A glutamate on a helix, its negative charge set among threonines and hydrophobic side chains, marks this site on the DUF3822 domain-containing protein from Sphingobacterium. The binder is a 118-residue nanobody.

Target: MKYTSKNFHLHYIPQYKLFVKADFLEDTLIVVDESNEVQAMFSYPTNEPDAEAIKLLGLPFQYVFVSLPVQSLVFIPAEVYQEENHPLYQTFLIDDHVERTQVYTLDNLQITASYQYDLLLYNRWRAIFPHAKFAADFQFILTEVQTYIPMQGTVLGAHFNNTQVELFGFKNGKFLFYNVFDINNVDDLNYFVLTTCQAFDLPIRLHKILISGVNVEHEYSIALSHFANRTEFLQTQVDLYADDEDIAKEANKFNIIATALLCVS

Starting design: EVQLVESGGGLVQAGGSLRLSCAASGSNYRFFGSRWYRQAPGKQRELVASILSDGTTNYVDSVKGRFTISRDNAENTLYLQMNSLKPEDTAVYYCWDRDPDDPFKFYWGQGTQVTVSS

This is the structural model for those sequences.
């Protein structure tokens, strides 16, 4: 995808906000102004930016936010997490990555995550934007879905990004898992849903399915609806605007993540 | 720790009005990205209205034109003005606010009951 608004202007770069969604398959760059209007949007295969994307990455953005996948991730129940035991929790990490270990507690879920970014992705984006703010993909998703989780019942969530689905689960308000799978079709999706439900002792007739990244008419949404009594689509606080309806639709696939752009103070 | 406390709920006849308030603990707290939710008996909690950091508001279709969300950071207060109330608006109403400094942190209020009699 390549898009630049006719209202895009180099004079405004210091006021624009740059959001980067980076992963192993595709990079997405979204530039918005202070009114959440999309001024530029580029998607390209990872490490293969075109000339316009390269030019954009060279501009002096002051507000840059980078969402990265994690290389490793461990959840520790908050009731048993102790700061003095942090080195023990990191024993599964590569030694040359120890200084990049991040810790974040999701207070409402009562879990603490200890995680590392993928080293190559992290180093690349830090070199391009030394002052960028970084967060892990799971932080956005688990934060935004919390308001949808009932105190009782079973919930499976699915966030779609390109050829990947991020599956996460709750039972009686308690967080169970967060996993990422590559899928090519509905059969792959059904396979991972069924095997994941079996692994975490979830019934095939769930109380609720939460969907993000695809619309209600998508074949994945239809397939998921068969696993639950209720289907909901995740809505965010943020709408991104563009004169081109197709650009607005593509940009709003990242709405769960876009809330970080609005919390820059 | 931030605590949000709702007030202004109560019993009202259909067609009436109520104004809900949500106060934050702490003298320097400011509401940043705020929402009102409601939960009717036997139903799931639903979003009613939101107001973004830039003042942009959004409403669920069932309340558009009847409800108005606003905030007053000088008074550290979030409001929901509810007009033309209907029995289906009967619910516990909760305020919610996103931390202005941490996008992954937010706060719930305790809830206030609104009952609309026919």
């Amino acid at each position: 995808m390549k898009y630049t608004s006719k209202n895009f202007h180099l004079h405004y770069i210091p006021q624009y906000k740059l959001f980067v969604k980076a992963d192993f398959l595709e990079d997405t760059l979204i530039v918005v102004d202070e009114s959440n209007e999309v001024q530029a949007m580029f998607s390209y295969p990872t490490n293969e930016p075109d000339a316009e994307a390269i030019k954009l990455l060279g501009l002096p953005f002051q507000y840059v936010f980078v969402s990265l996948p994690v290389q490793s991730l461990v959840f520790i129940p908050a009731e048993v997490y102790q700061e003095e035991n942090h080195p023990l929790y990191q024993t599964f990490l590569i030694d040359d990555h120890v200084e990049r270990t991040q810790v974040y507690t999701l207070d409402n879920l009562q879990i603490t995550a200890s995680y590392q970014y993928d080293l190559l992705l992290y180093n690349r984006w830090r070199a391009i934007f030394p002052h960028a703010k970084f967060a892990a993909d799971f932080q956005f998703i688990l934060t935004e879905v919390q308001t949808y989780i009932p105190m009782q019942g079973t919930v499976l969530g699915a966030h779609f990004n390109n050829t990947q689905v991020e599956l996460f689960g709750f039972k009686n308000g308690k967080f169970l898992f967060y996993n990422v799978f590559d899928i090519n079709n509905v059969d792959d999706l059904n396979y991972f849903v069924l095997t994941t439900c079996q692994a975490f002792d979830l019934p095939i007739r769930l109380h609720k399915i939460l969907i993000s990244g695809v619309n209600v008419e998508h074949e994945y949404s239809i397939a998921l609806s068969h696993f639950a009594n209720r289907t909901e689509f995740l809505q965010t606080q943020v709408d991104l605007y563009a004169d081109d309806e197709d650009i607005a639709k593509e940009a709003n696939k990242f709405n769960i993540i876009a809330t970080a752009l609005l919390c820059v103070s | 720790e931030v605590q949000l406390v709702e007030s202004g709920g109560g019993l009202v006849q259909a067609g009436g009005s109520l104004r809900l308030s949500c106060a934050a603990s702490g003298s320097n707290y400011r509401f940043f990205g705020s929402r009102w939710y409601r939960q009717a008996p036997g139903k799931q909690r639903e979003l009613v209205a939101s107001i973004l950091s830039d003042g942009t508001t959004n409403y669920v279709d069932s309340v558009k034109g009847r409800f108005t969300i606003s905030r007053d950071n000088a008074e550290n207060t979030l409001y929901l003005q509810m007009n033309s109330l209907k029995p289906e608006d009967t619910a516990v109403y909760y305020c919610w606010d996103r931390d202005p400094d941490d996008p992954f942190k937010f706060y719930w209020g305790q809830g206030t009951q609104v009952t609309v009699s026919s």

Every structure here is computed, and every verdict on binding is a prediction from a modelled interface, not a measurement. Numbering is sequential along each chain and follows no antibody scheme.

Initially, binder Arg35 and Arg98 form salt bridges with that glutamate, Glu144, while the binder's CDR3 loop lays several rings against the surrounding surface. Each trial edits the best design so far, called the reference.

Trial 1 changes aspartate 102 to tyrosine, which is predicted to make a far poorer binder than the starting reference. This CDR3 aspartate rests against target Tyr104 and hydrogen-bonds to it. The variant has no reliable pose, perhaps because a bulky ring cannot reproduce the short carboxylate's bond.

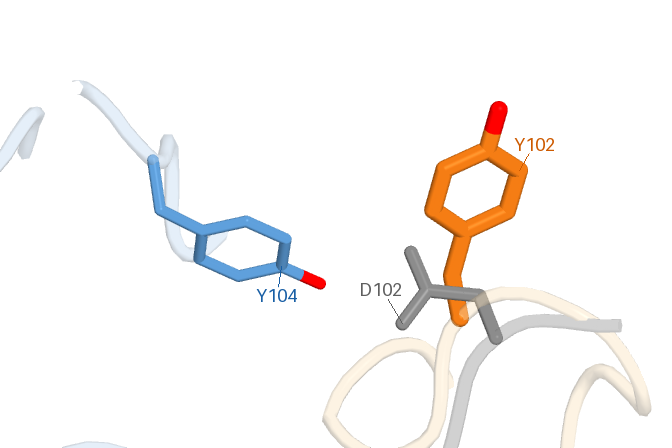
Aspartate 102 to tyrosine, overlaid on the reference pose, with the old side chain gray, the new one orange and target Tyr104 blue. Throughout, dashed lines are the polar contacts of just the one model drawn; the discussion ignores those that don't recur across predictions.

In trial 2, phenylalanine 104 to tyrosine, predicted binding is much weaker. The original CDR3 ring nestles among target Tyr104, Ala135, Gln139 and Phe140, whereas the variant cannot be placed confidently. Only a hydroxyl is added, which suggests that this pocket lacks room or a partner for it.

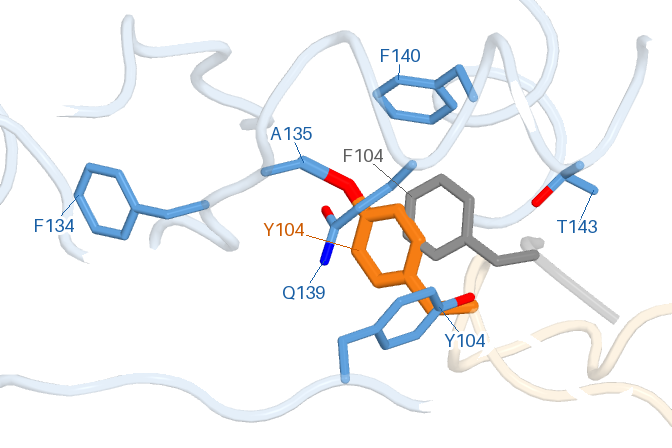
Phenylalanine 104 to tyrosine, among target Tyr104, Ala135, Gln139 and Phe140.

Trial 3 combines glycine 33 to serine with arginine 98 to phenylalanine, and the pair appears to disfavor modelled binding strongly. Binder Gly33, in CDR1, merely grazes target Gln237, but Arg98, in CDR3, pairs with target Glu144 and leans on Thr259. No dependable pose remains. Losing the charge is a plausible cause, though neither edit is isolated.

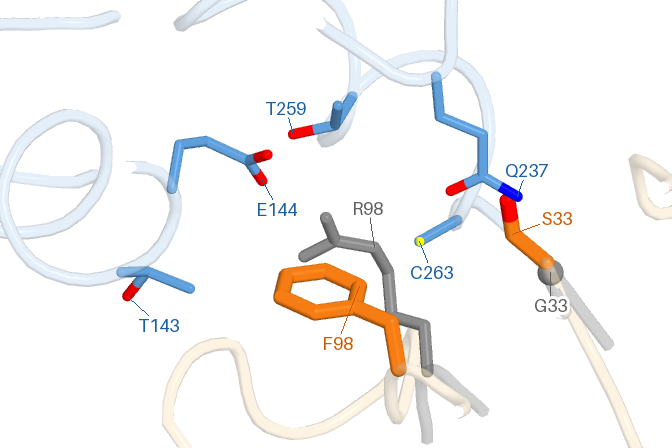
Glycine 33 to serine and arginine 98 to phenylalanine, overlaid on the reference pose near target Glu144, Gln237 and Thr259.

With phenylalanine 106 to aspartate, in trial 4, predicted binding trails the reference by a wide margin. This CDR3 ring covers target Asn108, Thr143 and Gln146, showing that polar residues also offer packing surface. The variant's placement is uncertain, but aspartate probably covers too little and is costly to remove from water.

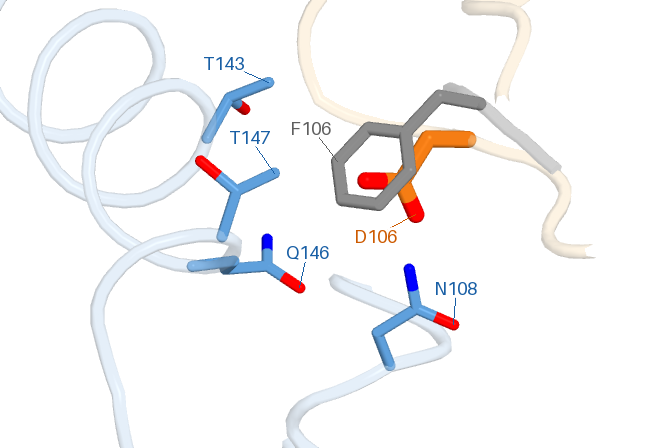
Phenylalanine 106 to aspartate, overlaid on the reference pose near target Asn108, Thr143 and Gln146.

Trial 5 changes proline 103 to isoleucine, which increases binding according to the model. The CDR3 proline touches target Cys263, and isoleucine keeps that contact while reaching Ala260. Its branched hydrocarbon may fit this nonpolar patch better. The variant becomes the reference.

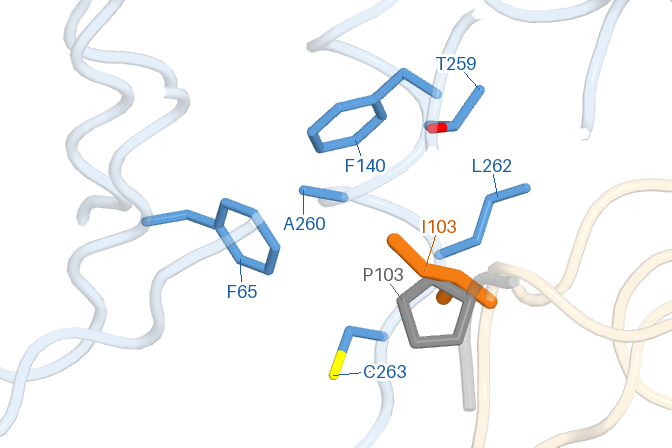
Proline 103 to isoleucine, beside target Ala260 and Cys263.

Trial 6 joins phenylalanine 32 to histidine with isoleucine 103 to proline, and the prediction is, in short, much worse. Binder Phe32, in CDR1, lies against target Leu262 and Cys263, beside the patch that binder Ile103 covers. The variant finds no convincing pose. A more polar ring may suit this surface poorly, but the returning proline could also account for the loss.

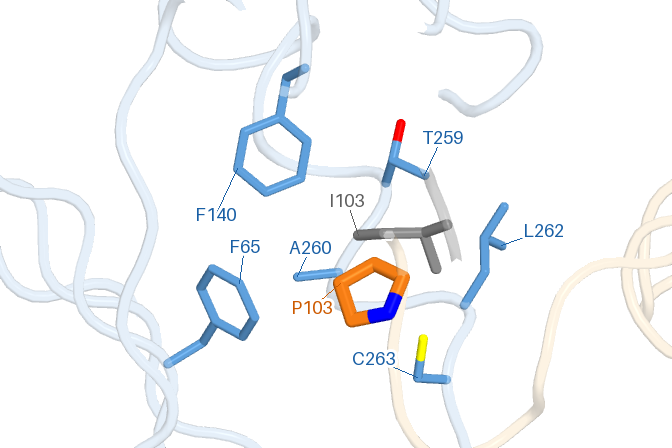
Isoleucine 103 to proline, near target Ala260, Leu262 and Cys263.

Trial 7, arginine 35 to leucine with phenylalanine 104 to threonine, is predicted to leave a far poorer binder. In this reference, CDR1 Arg35 only brushes target Glu144, Thr147 and Gln237, while binder Phe104 fills its pocket and makes a backbone hydrogen bond to target Thr143. The variant has no trustworthy pose; an underfilled pocket, the lost charge or both may be responsible.

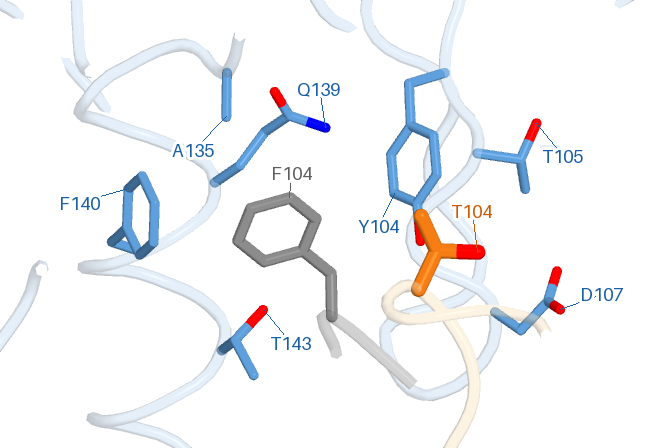
Phenylalanine 104 to threonine, overlaid on the reference pose near target Tyr104, Phe140 and Thr143.

In trial 8, proline 100 to glutamate with lysine 105 to tyrosine, computed binding is much weaker. Within CDR3, Pro100 has no lasting target contact, whereas Lys105 forms a salt bridge with target Asp107. The new pose is unresolved. Tyrosine cannot supply that charge pair, and removing proline may also loosen the loop.

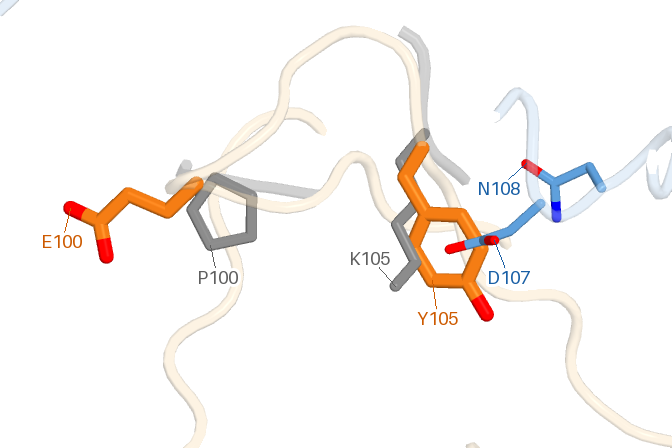
Proline 100 to glutamate and lysine 105 to tyrosine, with target Asp107 and Asn108.

Trial 9 pairs tryptophan 96 to histidine with phenylalanine 104 to isoleucine, which together appear to disfavor modelled binding sharply. Binder Trp96, at the base of CDR3, rests on target Thr147, and binder Phe104 occupies the pocket by target Phe140. Both replacements are smaller, so lost packing may explain why no reliable pose emerges.

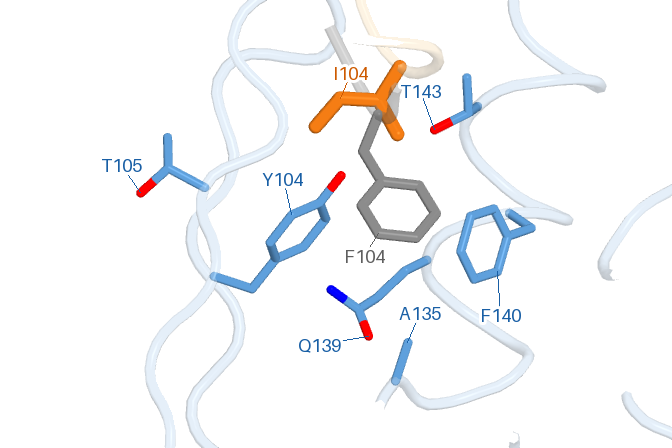
Phenylalanine 104 to isoleucine, among target Tyr104, Ala135, Gln139 and Phe140.

With glycine 33 to serine and aspartate 54 to asparagine, in trial 10, predicted binding far surpasses the reference. Neither original residue holds a steady contact. Now binder Ser33 grazes target Leu262, CDR2 Asn54 hydrogen-bonds to the backbone of target Glu34, and binder Leu52 gains contact with target Val238. A neutral amide may approach a glutamate more easily than aspartate can, although the credit cannot be divided. Both edits are carried forward.

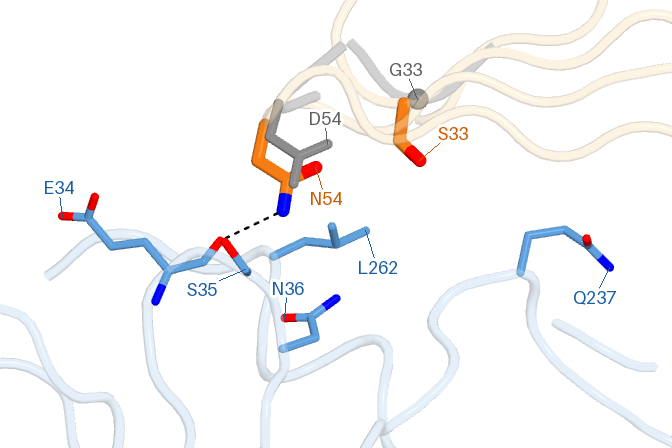
Glycine 33 to serine and aspartate 54 to asparagine, with target Glu34, Asn36 and Leu262.

Trial 11, serine 33 to glycine with isoleucine 103 to valine, greatly decreases binding in the model. Glycine gives up the light touch on target Leu262. Valine meets target Thr259, Ala260 and Cys263, where the reference isoleucine meets only Cys263. However, binder Leu47, Trp96 and Arg98 lose packing against target Gln237, Thr147 and Leu262, respectively, which may outweigh the local gains.

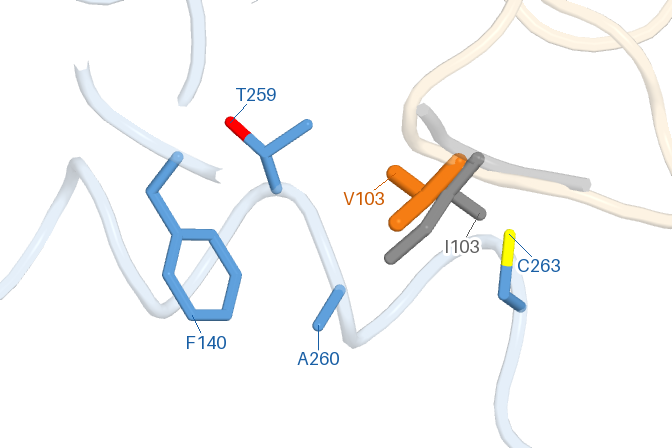
Isoleucine 103 to valine, beside target Thr259, Ala260 and Cys263.

For trial 12, serine 53 to asparagine with isoleucine 103 to proline, the predicted verdict is much worse. Either residue at CDR2 position 53 skims target Leu262, and either at 103 contacts target Cys263. Binder Leu52 loses target Val238, but the contacts do little to explain so large a drop.

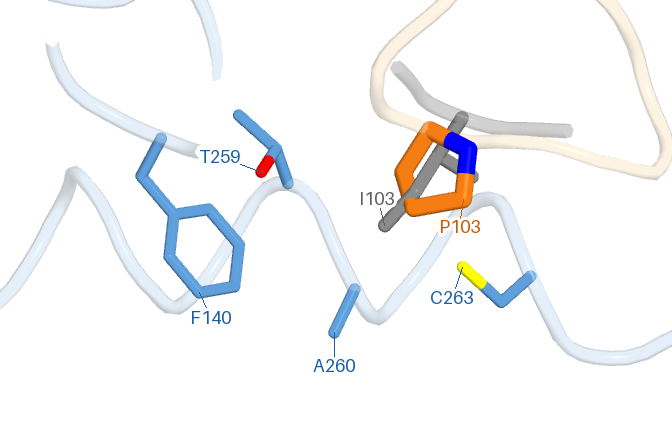
Isoleucine 103 to proline, with target Phe140, Ala260 and Cys263.

Trial 13, leucine 52 to isoleucine with threonine 56 to isoleucine, is predicted to give a better binder. In CDR2, position 52 loosens its contact with target Gln237 and Val238, while position 56 goes from grazing target Tyr241 to packing against it and Asn36. Binder Asn54 also gains a hydrogen bond to target Asn36. The extra hydrocarbon at 56 may help, but it is not tested alone. Both edits enter the reference.

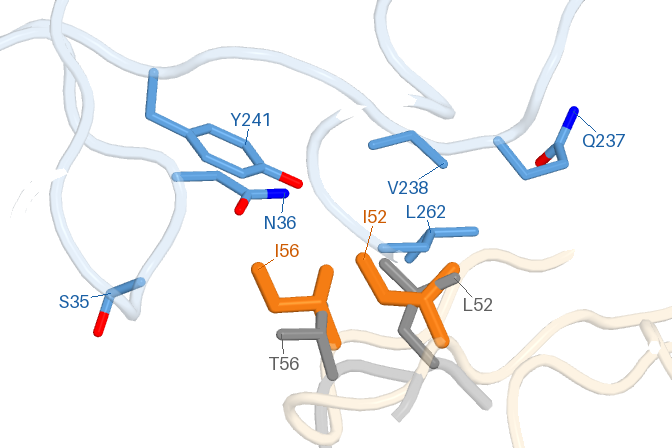
Leucine 52 to isoleucine and threonine 56 to isoleucine, with target Asn36, Gln237, Val238 and Tyr241.

In trial 14, aspartate 102 to leucine with lysine 105 to threonine, binding is expected to be much weaker. Leucine's side chain cannot keep the hydrogen bond to target Tyr104, nor threonine the salt bridge with target Asp107. The variant lacks a credible pose, consistent with a need for one or both polar links.

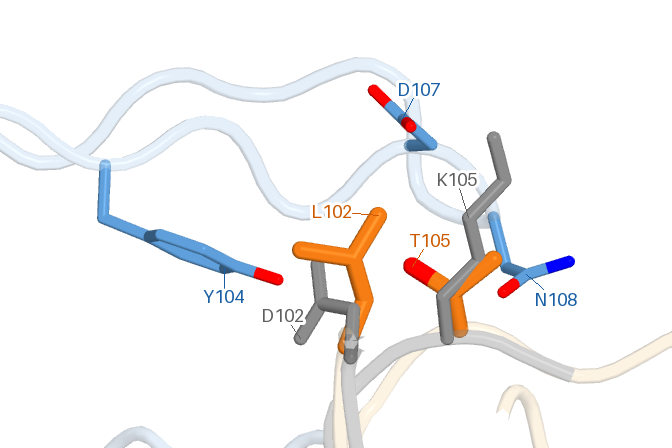
Aspartate 102 to leucine and lysine 105 to threonine, overlaid on the reference pose near target Tyr104 and Asp107.

Taken on its own in trial 15, phenylalanine 106 to leucine appears to disfavor predicted binding. Leucine retains target Thr143 but loses the packing against Asn108 and Gln146 and a backbone hydrogen bond to Asn108. Binder Ile56 and Lys105 also lose packing on target Tyr241 and Asp107, respectively. Hydrophobicity alone seems not to replace a broad, flat ring.

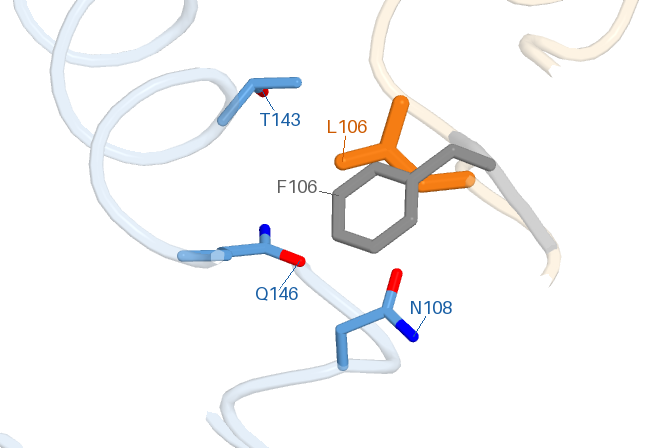
Phenylalanine 106 to leucine, with target Asn108, Thr143 and Gln146.

With isoleucine 103 to proline alone, in trial 16, computed binding falls far behind the reference. Contact shifts from target Cys263 to Ala260 and Val264. New contacts form nearby, but binder Phe32 and Arg98 lose target Leu262, and binder Trp96 loses target Thr147. Proline's constrained backbone may change how the whole loop sits.

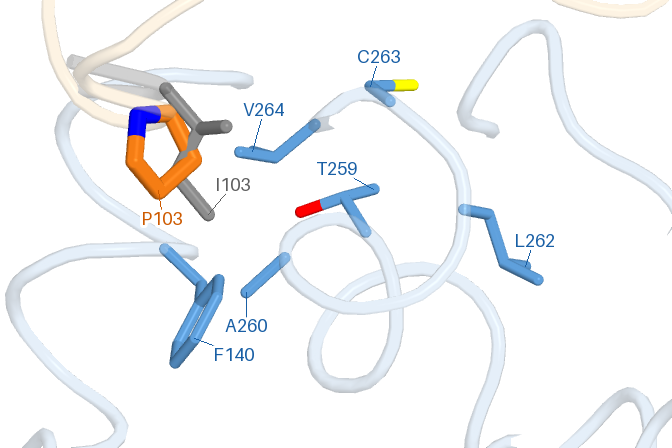
Isoleucine 103 to proline, near target Ala260, Cys263 and Val264.

Trial 17, serine 33 to lysine, sharply decreases modelled binding. Where serine grazes target Leu262, lysine presses against Leu262 and Cys263. Despite other gains nearby, binder Asn54 and Ile56 lose target Asn36, and binder Arg98 loses target Leu262. The long side chain may tilt CDR2 away from its partners.

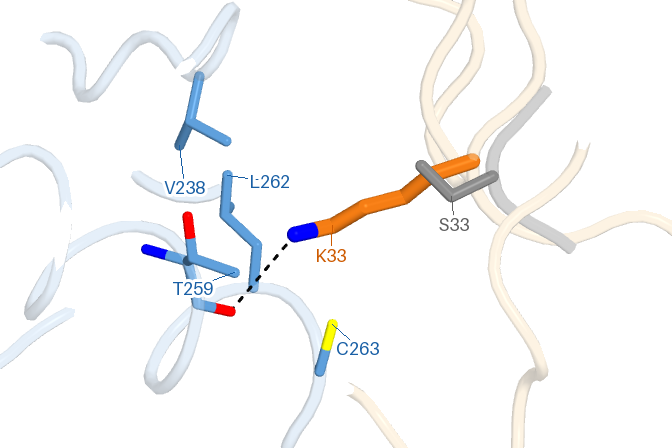
Serine 33 to lysine, beside target Leu262 and Cys263.

The best design comes from trial 13 and is predicted to bind far better than the start. It carries glycine 33 to serine, leucine 52 to isoleucine, aspartate 54 to asparagine, threonine 56 to isoleucine and proline 103 to isoleucine.

Final design: EVQLVESGGGLVQAGGSLRLSCAASGSNYRFFSSRWYRQAPGKQRELVASIISNGITNYVDSVKGRFTISRDNAENTLYLQMNSLKPEDTAVYYCWDRDPDDIFKFYWGQGTQVTVSS

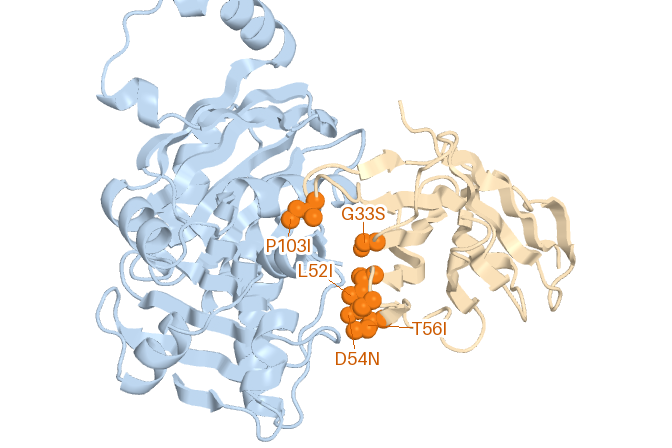
The final complex, with the target pale blue, the binder pale orange and the side chains that differ from the start as orange spheres.

The predictions favor a CDR3 with phenylalanine at 104 for the pocket beside target Phe140, another at 106 across target Asn108, Thr143 and Gln146, aspartate at 102 for target Tyr104, and isoleucine at 103 against target Cys263. Single edits support each of these choices. With less certainty, paired edits favor positive charges at binder positions 98 and 105, facing target Glu144 and Asp107, and large aromatic rings at 32 and 96. They also favor a small serine at 33 together with a neutral amide at 54, and isoleucines at 52 and 56.

The predictions argue against tyrosine at binder position 102 or 104, proline at 103, smaller side chains at 106 and lysine at 33. Even an edit that adds contacts locally can lower predicted binding when established contacts elsewhere give way.